The target is citrate lyase holo-[acyl-carrier protein] synthase from Companilactobacillus.

Target sequence: MVDVFSEGIKQDIVHVLKNRDSRVMEQQMLFRNLNKHQSLVSAKLNIPGPVKNNIYLAEMFSIGLKEFLKGMDIDYQLIRDVATGPEAFVIIEGNASSVKKTAIKFEDNNELGRLFDIDVLISEGDALKPLSRSNFNEPERKCLLCGKPAKVCARSRNHSVEEMQLFINKLINRKLEFSWN

Starting binder sequence: DNWDFDFDIDFDEAVEILAKGGKDGKAAYEDGKGFALKIYPYFDFKELAYLAVVVSRIEDDEDYRPVEVPVDSDDTSDWKELIKDAIEELKQ

A model of the two together, with the target as the first chain:
């Protein structure tokens, strides 16, 4: 069993936020060329602790992203493999609401999808914003470990970073084992 | 190495920007003395976890001081005072 979190350059919150600024700029650049029949998807991982990327997390992201995008009509795809986490920007033919419903199902029901943060972006005035689960009467996301709403679990600090990393480590080893054999 | 910044902030506007902007929200200010302030909502599993309040030198943005401010996305009534306290915490 590989210790996934022993590898990778540690990131602090400021590095993550600088990358967030870069991600927003990329989304805005791609939005300028978006037509009314296309949706803009921005995908990344929710990884606890300072190690946000390495070869294992990047491979898991690649596998999960492929599963999410299966059957979609893709016009453009950009993968950014940066130290603060793998990211994808995808332009898809189709209705944004339909893509968002697919994203919610992937995030909730796919074992890898539970680690994903998939945004489907729309224009509101001059701003890009993600569609929300509440627009679709879908519940808030659940905690990885216990099934309580993630918001409630995070606020009460029910699980340590180490507990969450252990869970993710077991998941990655199980899901990637066949790929390395 | 004196962090004597002074930002002119409309805090009601800042809270509105941060509360309405979702994951892409950001309030940014400069003090005219070489410092920049940036305030970001940080989301964990699509849920707001805290506001990140960061002051940096404009000439060297790797010279920064951050603080994480836990907040409740369902109640923004105390955000203005939490942000004020965080900014004061970052001064020398």
């Amino acid at each position: 069993m590989v210790d996934v979190f022993s590898e990778g350059i540690k990131q602090d919150i400021v590095h993550v936020l600088k990358n967030r600024d870069s991600r927003v700029m990329e989304q805005q650049m791609l939005f300028r060329n978006l037509n009314k029949h296309q949706s803009l998807v921005s995908a990344k991982l929710n990884i606890p602790g300072p190690v946000k990327n390495n070869i294992y997390l990047a491979e898991m992201f690649s596998i999960g992203l492929k599963e999410f995008l299966k059957g979609m009509d893709i016009d453009y795809q950009l993968i950014r493999d940066v130290a603060t986490g793998p990211e994808a920007f995808v332009i898809i033919e189709g209705n944004a609401s339909s893509v968002k419903k697919t994203a919610i199902k992937f995030e909730d029901n796919n074992e890898l999808g539970r680690l994903f943060d998939i945004d489907v972006l729309i224009s509101e005035g001059d701003a890009l914003k993600p569609l929300s689960r509440s627009n679709f009467n879908e519940p808030e996301r659940k905690c990885l470990l216990c099934g309580k709403p993630a918001k409630v679990c995070a606020r009460s600090r029910n699980h340590s970073v180490e507990e969450m990393q252990l869970f993710i480590n077991k998941l990655i080893n199980r899901k990637l084992e066949f790929s390395w054999n | 190495d004196n962090w004597d910044f002074d930002f002119d902030i409309d805090f009601d506007e800042a809270v509105e920007i941060l509360a309405k902007g979702g994951k892409d929200g950001k309030a940014a200010y400069e003090d005219g003395k070489g410092f920049a302030l940036k305030i970001y909502p940080y989301f964990d599993f699509k849920e707001l976890a805290y506001l990140a309040v960061v002051v940096s030198r404009i000439e060297d943005d790797e010279d920064y001081r951050p603080v994480e401010v836990p907040v409740d996305s369902d109640d923004t009534s105390d955000w203005k005072e939490l942000i004020k306290d965080a900014i004061e915490e970052l001064k020398q």

Every structure and every effect on binding described here is a computational prediction, and none has been measured.

## Variant 1: K23I+L48M

Binder Lys23, in a loop, forms salt bridges with target Asp117 and Asp119 and a backbone hydrogen bond to target Arg20. Leu48, in the binder's third strand, has no steady target contact. With both mutated, the modelled interaction gets much weaker, and the starting design remains the parent sequence. No reliable pose emerges. Isoleucine cannot pair with the aspartates, which is a likely cost, though Met48 may contribute.

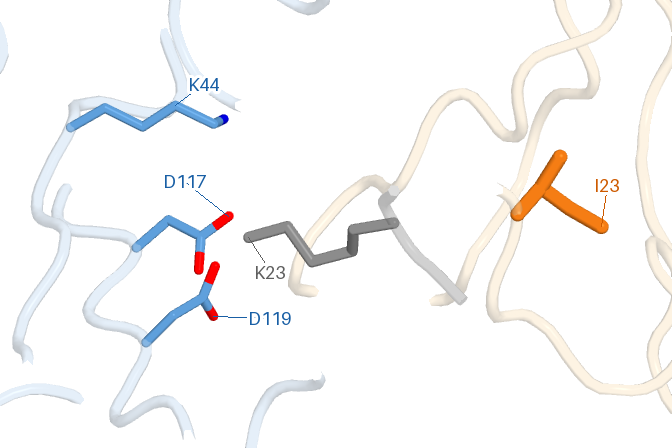
K23I laid onto the parent pose near target Asp117 and Asp119, with the old side chain gray, the new one orange and target residues blue. Only one of the repeated predictions is pictured each time, with dashes for its possible hydrogen bonds; only those that persist from model to model count as bonds in the text.

## Variant 2: D24V+K46W

Both mutations fall in binder loops. Asp24 rests against target Val24 and makes a backbone hydrogen bond to target Arg20, while Lys46 pairs with target Asp117 and lies against target Arg141. The predicted interaction is far weaker, so neither is kept. The binder cannot be placed with confidence. A branched valine might strain its loop, or tryptophan might be too bulky, but the effects cannot be separated.

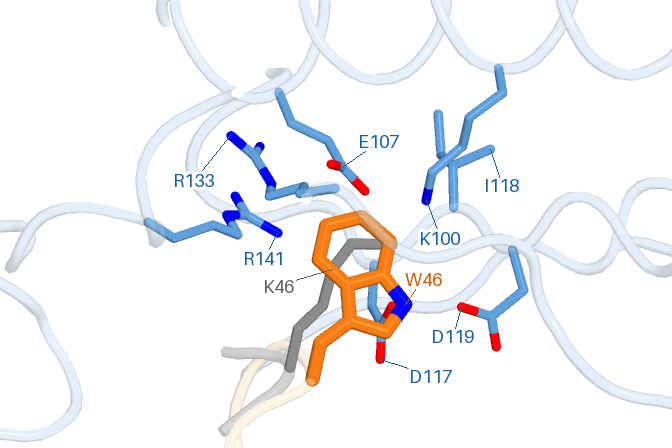
K46W laid onto the parent pose, with target residues including Asp117, Asp119 and Arg141.

## Variant 3: G25D+Y40L

Binder Gly25 makes a backbone hydrogen bond from its loop to target Arg20. Tyr40, in the binder's second strand, covers target Leu17, Arg20 and Asp21 and hydrogen bonds to that aspartate. This pair greatly weakens the modelled interaction and is dropped. The pose is uncertain, but either mutation could hurt: leucine lacks the ring and hydroxyl, and aspartate may not fit where glycine does.

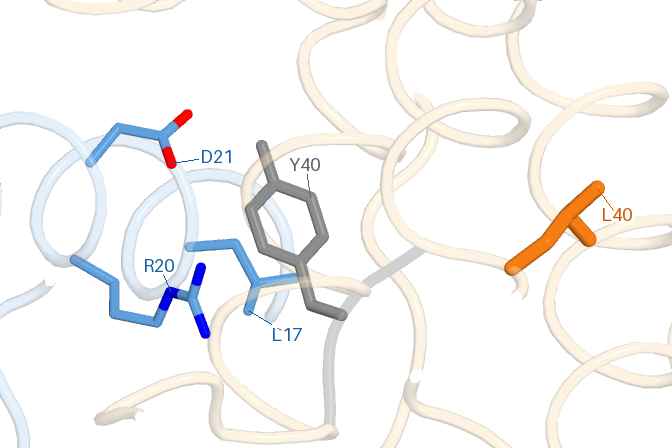
Y40L laid onto the parent pose beside target Leu17, Arg20 and Asp21.

## Variant 4: V54L

Val54, in the binder's third strand, sits against target Val14. Leucine makes the modelled interaction much weaker, so valine stays. There is no dependable pose to inspect. Since both residues are hydrophobic, shape is the likely issue, with the longer leucine perhaps holding the surfaces apart.

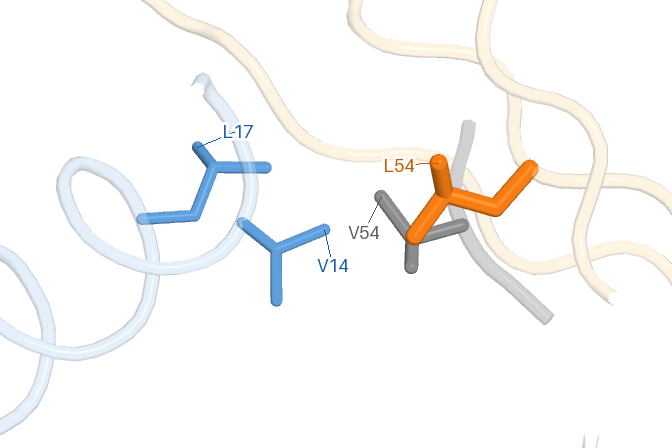
V54L beside target Val14 and Leu17.

## Variant 5: Y64E

On the binder's fourth strand, Tyr64 hydrogen bonds to target Asp12 and leans on target Val14. With glutamate, the predicted interaction weakens sharply, and the parent sequence stands. The binder's position becomes uncertain. Glutamate would give up the aromatic surface and bring a negative charge near Asp12, probably repelling it.

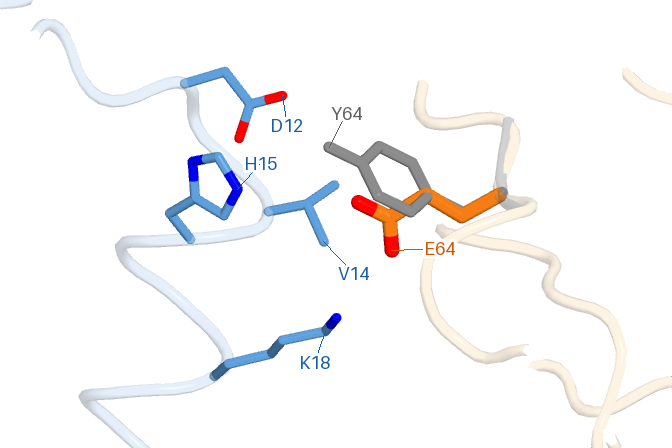
Y64E laid onto the parent pose near target Asp12, Val14, His15 and Lys18.

## Variant 6: Y64L

The same binder tyrosine, which touches target Asp12 and Val14, now becomes leucine. Again the modelled interaction is far weaker, and tyrosine is retained. No convincing pose is found. Leucine is neutral, so repulsion cannot explain both results; the position seems to need tyrosine's reach, ring or hydroxyl.

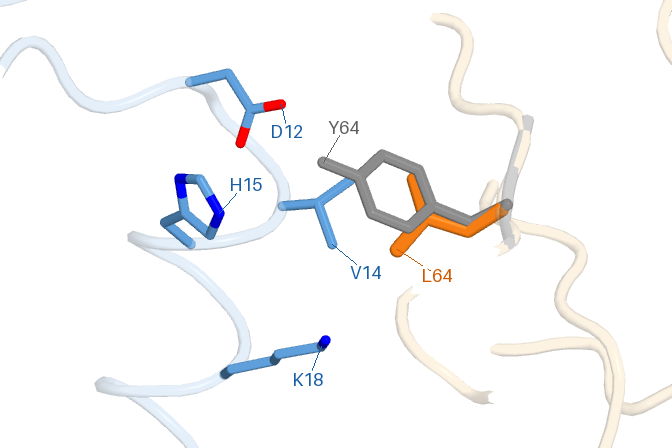
Y64L laid onto the parent pose near target Asp12, Val14, His15 and Lys18.

## Variant 7: D24Y+F45H

In the binder's loops, Asp24 contacts target Arg20 and Val24, and Phe45 lies against target Asn46. The result is a much weaker predicted interaction, and both mutations are set aside. Without a trustworthy pose, the cause stays open. Tyrosine may crowd its loop, or histidine may be too polar to stand in for phenylalanine.

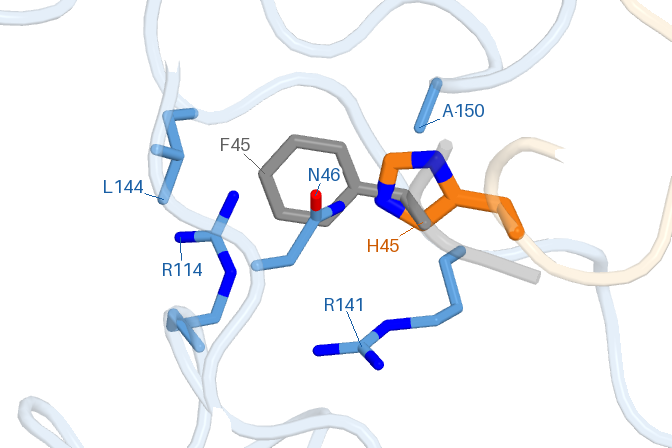
F45H among target residues including Asn46, Leu144 and Ala150.

## Variant 8: K38Y

Lys38, in the binder's second strand, only grazes target Asp21. Tyrosine here weakens the modelled interaction greatly and is not carried forward. The binder has no well-defined placement, and so slight an original contact does not explain the size of the loss.

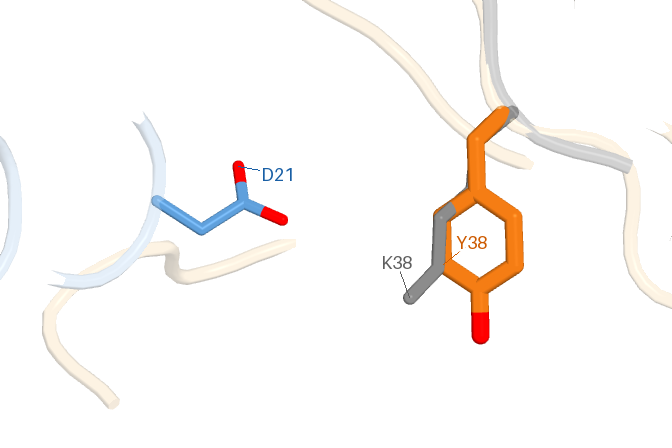
K38Y laid onto the parent pose near target Asp21.

## Variant 9: F45N

Binder Phe45, the loop residue against target Asn46, is now mutated alone. The modelled interaction gets weaker, leaving the parent sequence unchanged. The new contacts cannot be read reliably. A small polar amide probably buries less surface than the ring, and a preference for a hydrophobic residue would also fit the histidine variant.

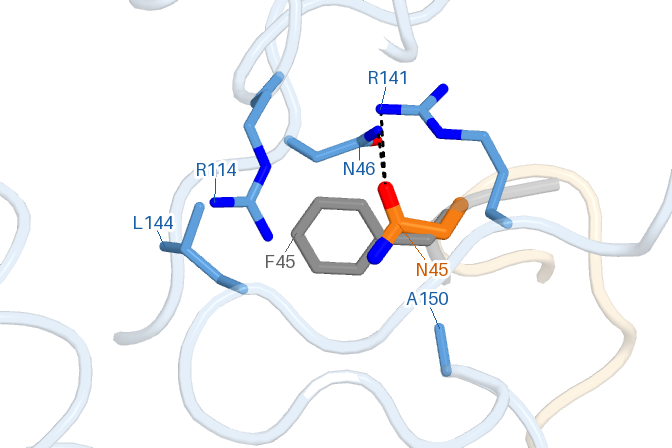
F45N among target residues including Asn46, Leu144 and Ala150.

## Variant 10: D24N+A52V

Binder Asp24 touches target Val24 and makes its backbone hydrogen bond to target Arg20. Ala52, in the binder's third strand, scarcely reaches target Ile13 and Leu17. Together the mutations make the modelled interaction much stronger, and this variant becomes the parent sequence.

Val52 now packs against Ile13 and Leu17, while Asn24 keeps the Val24 contact but loses the hydrogen bond. Elsewhere, binder Glu62 gains a hydrogen bond to target His15, and binder Tyr50 leaves target Ile13. Valine plausibly fills a gap over the target helix, but removing the charge at binder position 24 may also help, and neither mutation is tested alone.

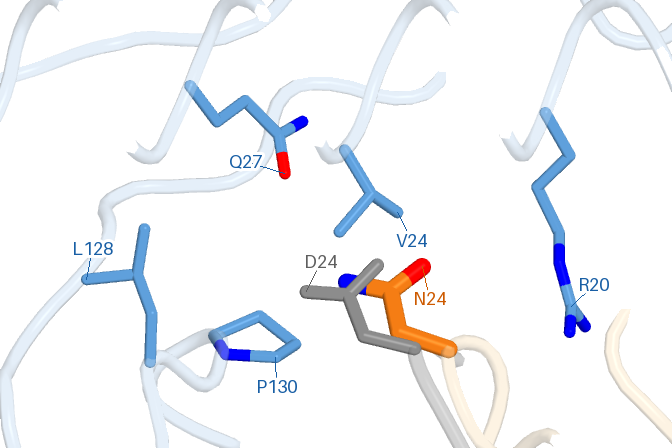
D24N near target Arg20, Val24 and Pro130.

## Variant 11: P66L+E68V

In the binder's fourth strand, Pro66 rests on target Val14 and Glu68 just brushes target Ile13. Against the new parent sequence, the predicted interaction is much weaker, and the pair is discarded. No clear pose results. Leucine may disturb a close fit made by proline, though the loss of glutamate could matter too.

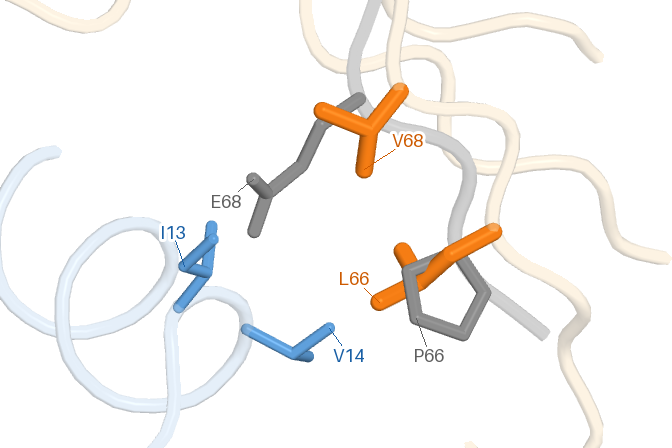
P66L+E68V beside target Ile13 and Val14.

## Variant 12: P66W

Here only binder Pro66, with its contact to target Val14, changes. The modelled interaction weakens greatly, so proline stays. The pose is unreliable, but both replacements tried here are larger and release proline's backbone constraint, suggesting that compactness or rigidity matters.

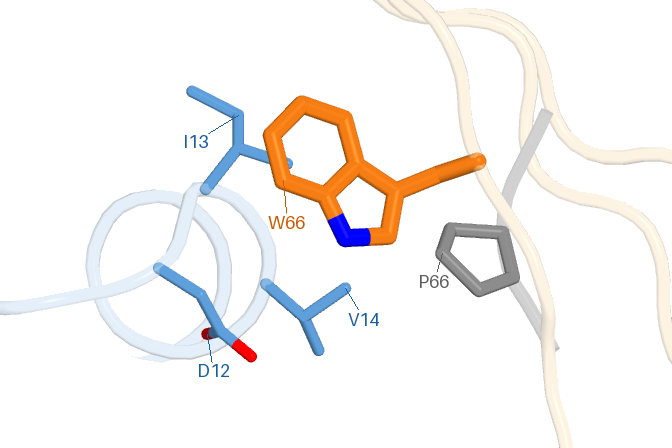
P66W beside target Asp12, Ile13 and Val14.

## Variant 13: D61Y

Asp61, in a binder loop, holds target Lys18 through a salt bridge and a backbone hydrogen bond. Tyrosine leaves the predicted interaction far weaker and is not kept. The binder no longer settles into a definite position. Losing the negative charge opposite Lys18 is the simplest explanation, although the ring could also distort the loop.

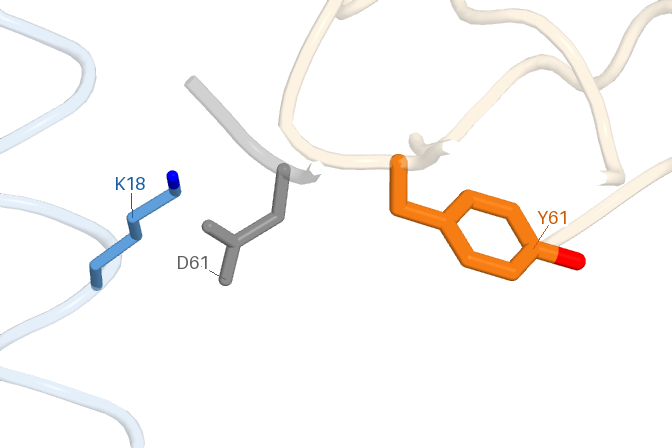
D61Y beside target Lys18.

## Variant 14: K46F

Binder Lys46 forms a salt bridge from its loop to target Asp117, and also lies against the positively charged target Arg141. With phenylalanine, the modelled interaction gets stronger, and the mutation joins the parent sequence.

The ring contacts target Arg141 and Ala150. Relief of charge repulsion and added nonpolar packing probably outweigh the lost salt bridge. The earlier D24V+K46W result therefore does not rule out aromatics here, as it may reflect tryptophan's size or the accompanying valine.

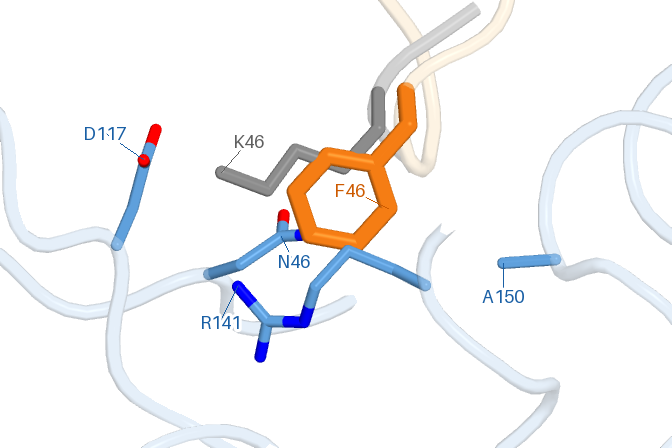
K46F among target Asn46, Asp117, Arg141 and Ala150.

## Variant 15: P41L

Pro41, in the binder's second strand, makes only glancing contact with target Arg20. Leucine strengthens the modelled interaction and is carried forward.

Leu41 makes a backbone hydrogen bond to Arg20. Binder Tyr42 gains contact with target Leu17, binder Phe45 with target Ile47, and binder Phe46 with target Val161. Meanwhile Phe46 leaves target Arg141, and binder Glu47 loses its packing and salt bridge with target Arg155. Removing proline probably frees the strand to adjust and reseat the following loop, so the gain may owe more to the backbone than to leucine itself.

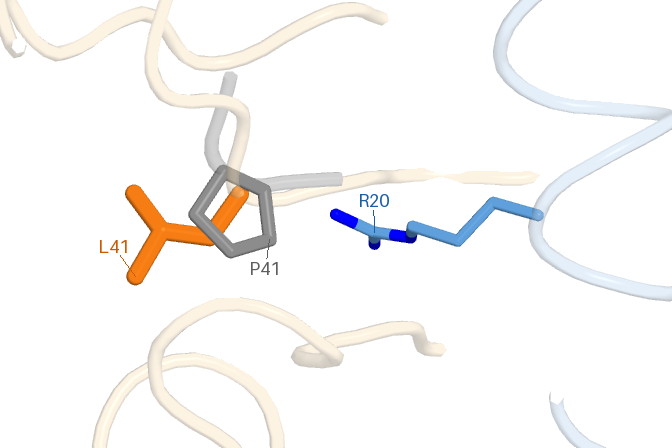
P41L beside target Arg20.

## What this target wants from a binder

The best design carries D24N+P41L+K46F+A52V. Its interface is confidently modelled, and its predicted interaction is much stronger than that of the start.

Final binder sequence: DNWDFDFDIDFDEAVEILAKGGKNGKAAYEDGKGFALKIYLYFDFFELAYLVVVVSRIEDDEDYRPVEVPVDSDDTSDWKELIKDAIEELKQ

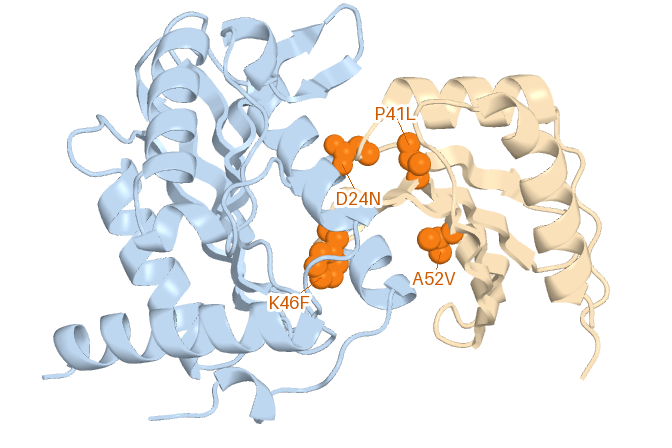
The whole final complex, with the target pale blue, the binder pale orange and the side chains that differ from the start as orange spheres.

The predictions favor a closely fitted hydrophobic surface over the target helix bearing Ile13, Val14 and Leu17. The binder supplies it with compact side chains at Val52, Val54 and Pro66, and with rings at Tyr40, Tyr42 and Tyr64. Tyr40 and Tyr64 also hydrogen bond to target Asp21 and Asp12, respectively.

Around that patch, they favor complementary charges: binder Asp61 and Glu62 against target Lys18, binder Lys26 against target Asp21, and binder Lys23 against target Asp117 and Asp119. Target Arg20 takes backbone hydrogen bonds from binder Lys23, Gly25 and Leu41, and the neutral binder Asn24 rests on target Val24.

At a second patch, the predictions favor phenylalanines. In the final model, binder Phe45 meets target Asn46, Ile47, Pro48, Leu144 and Met164, while binder Phe46 meets target Ala154, Val161 and Met164.

The single mutations argue against leucine at binder position 54, tryptophan at 66, asparagine at 45, glutamate or leucine at 64, and tyrosine at 38 or 61. They also favor replacing proline at 41 and lysine at 46. The case for keeping binder Lys23, Gly25 and Tyr40 is less direct, resting on their modelled contacts and on variants with paired mutations.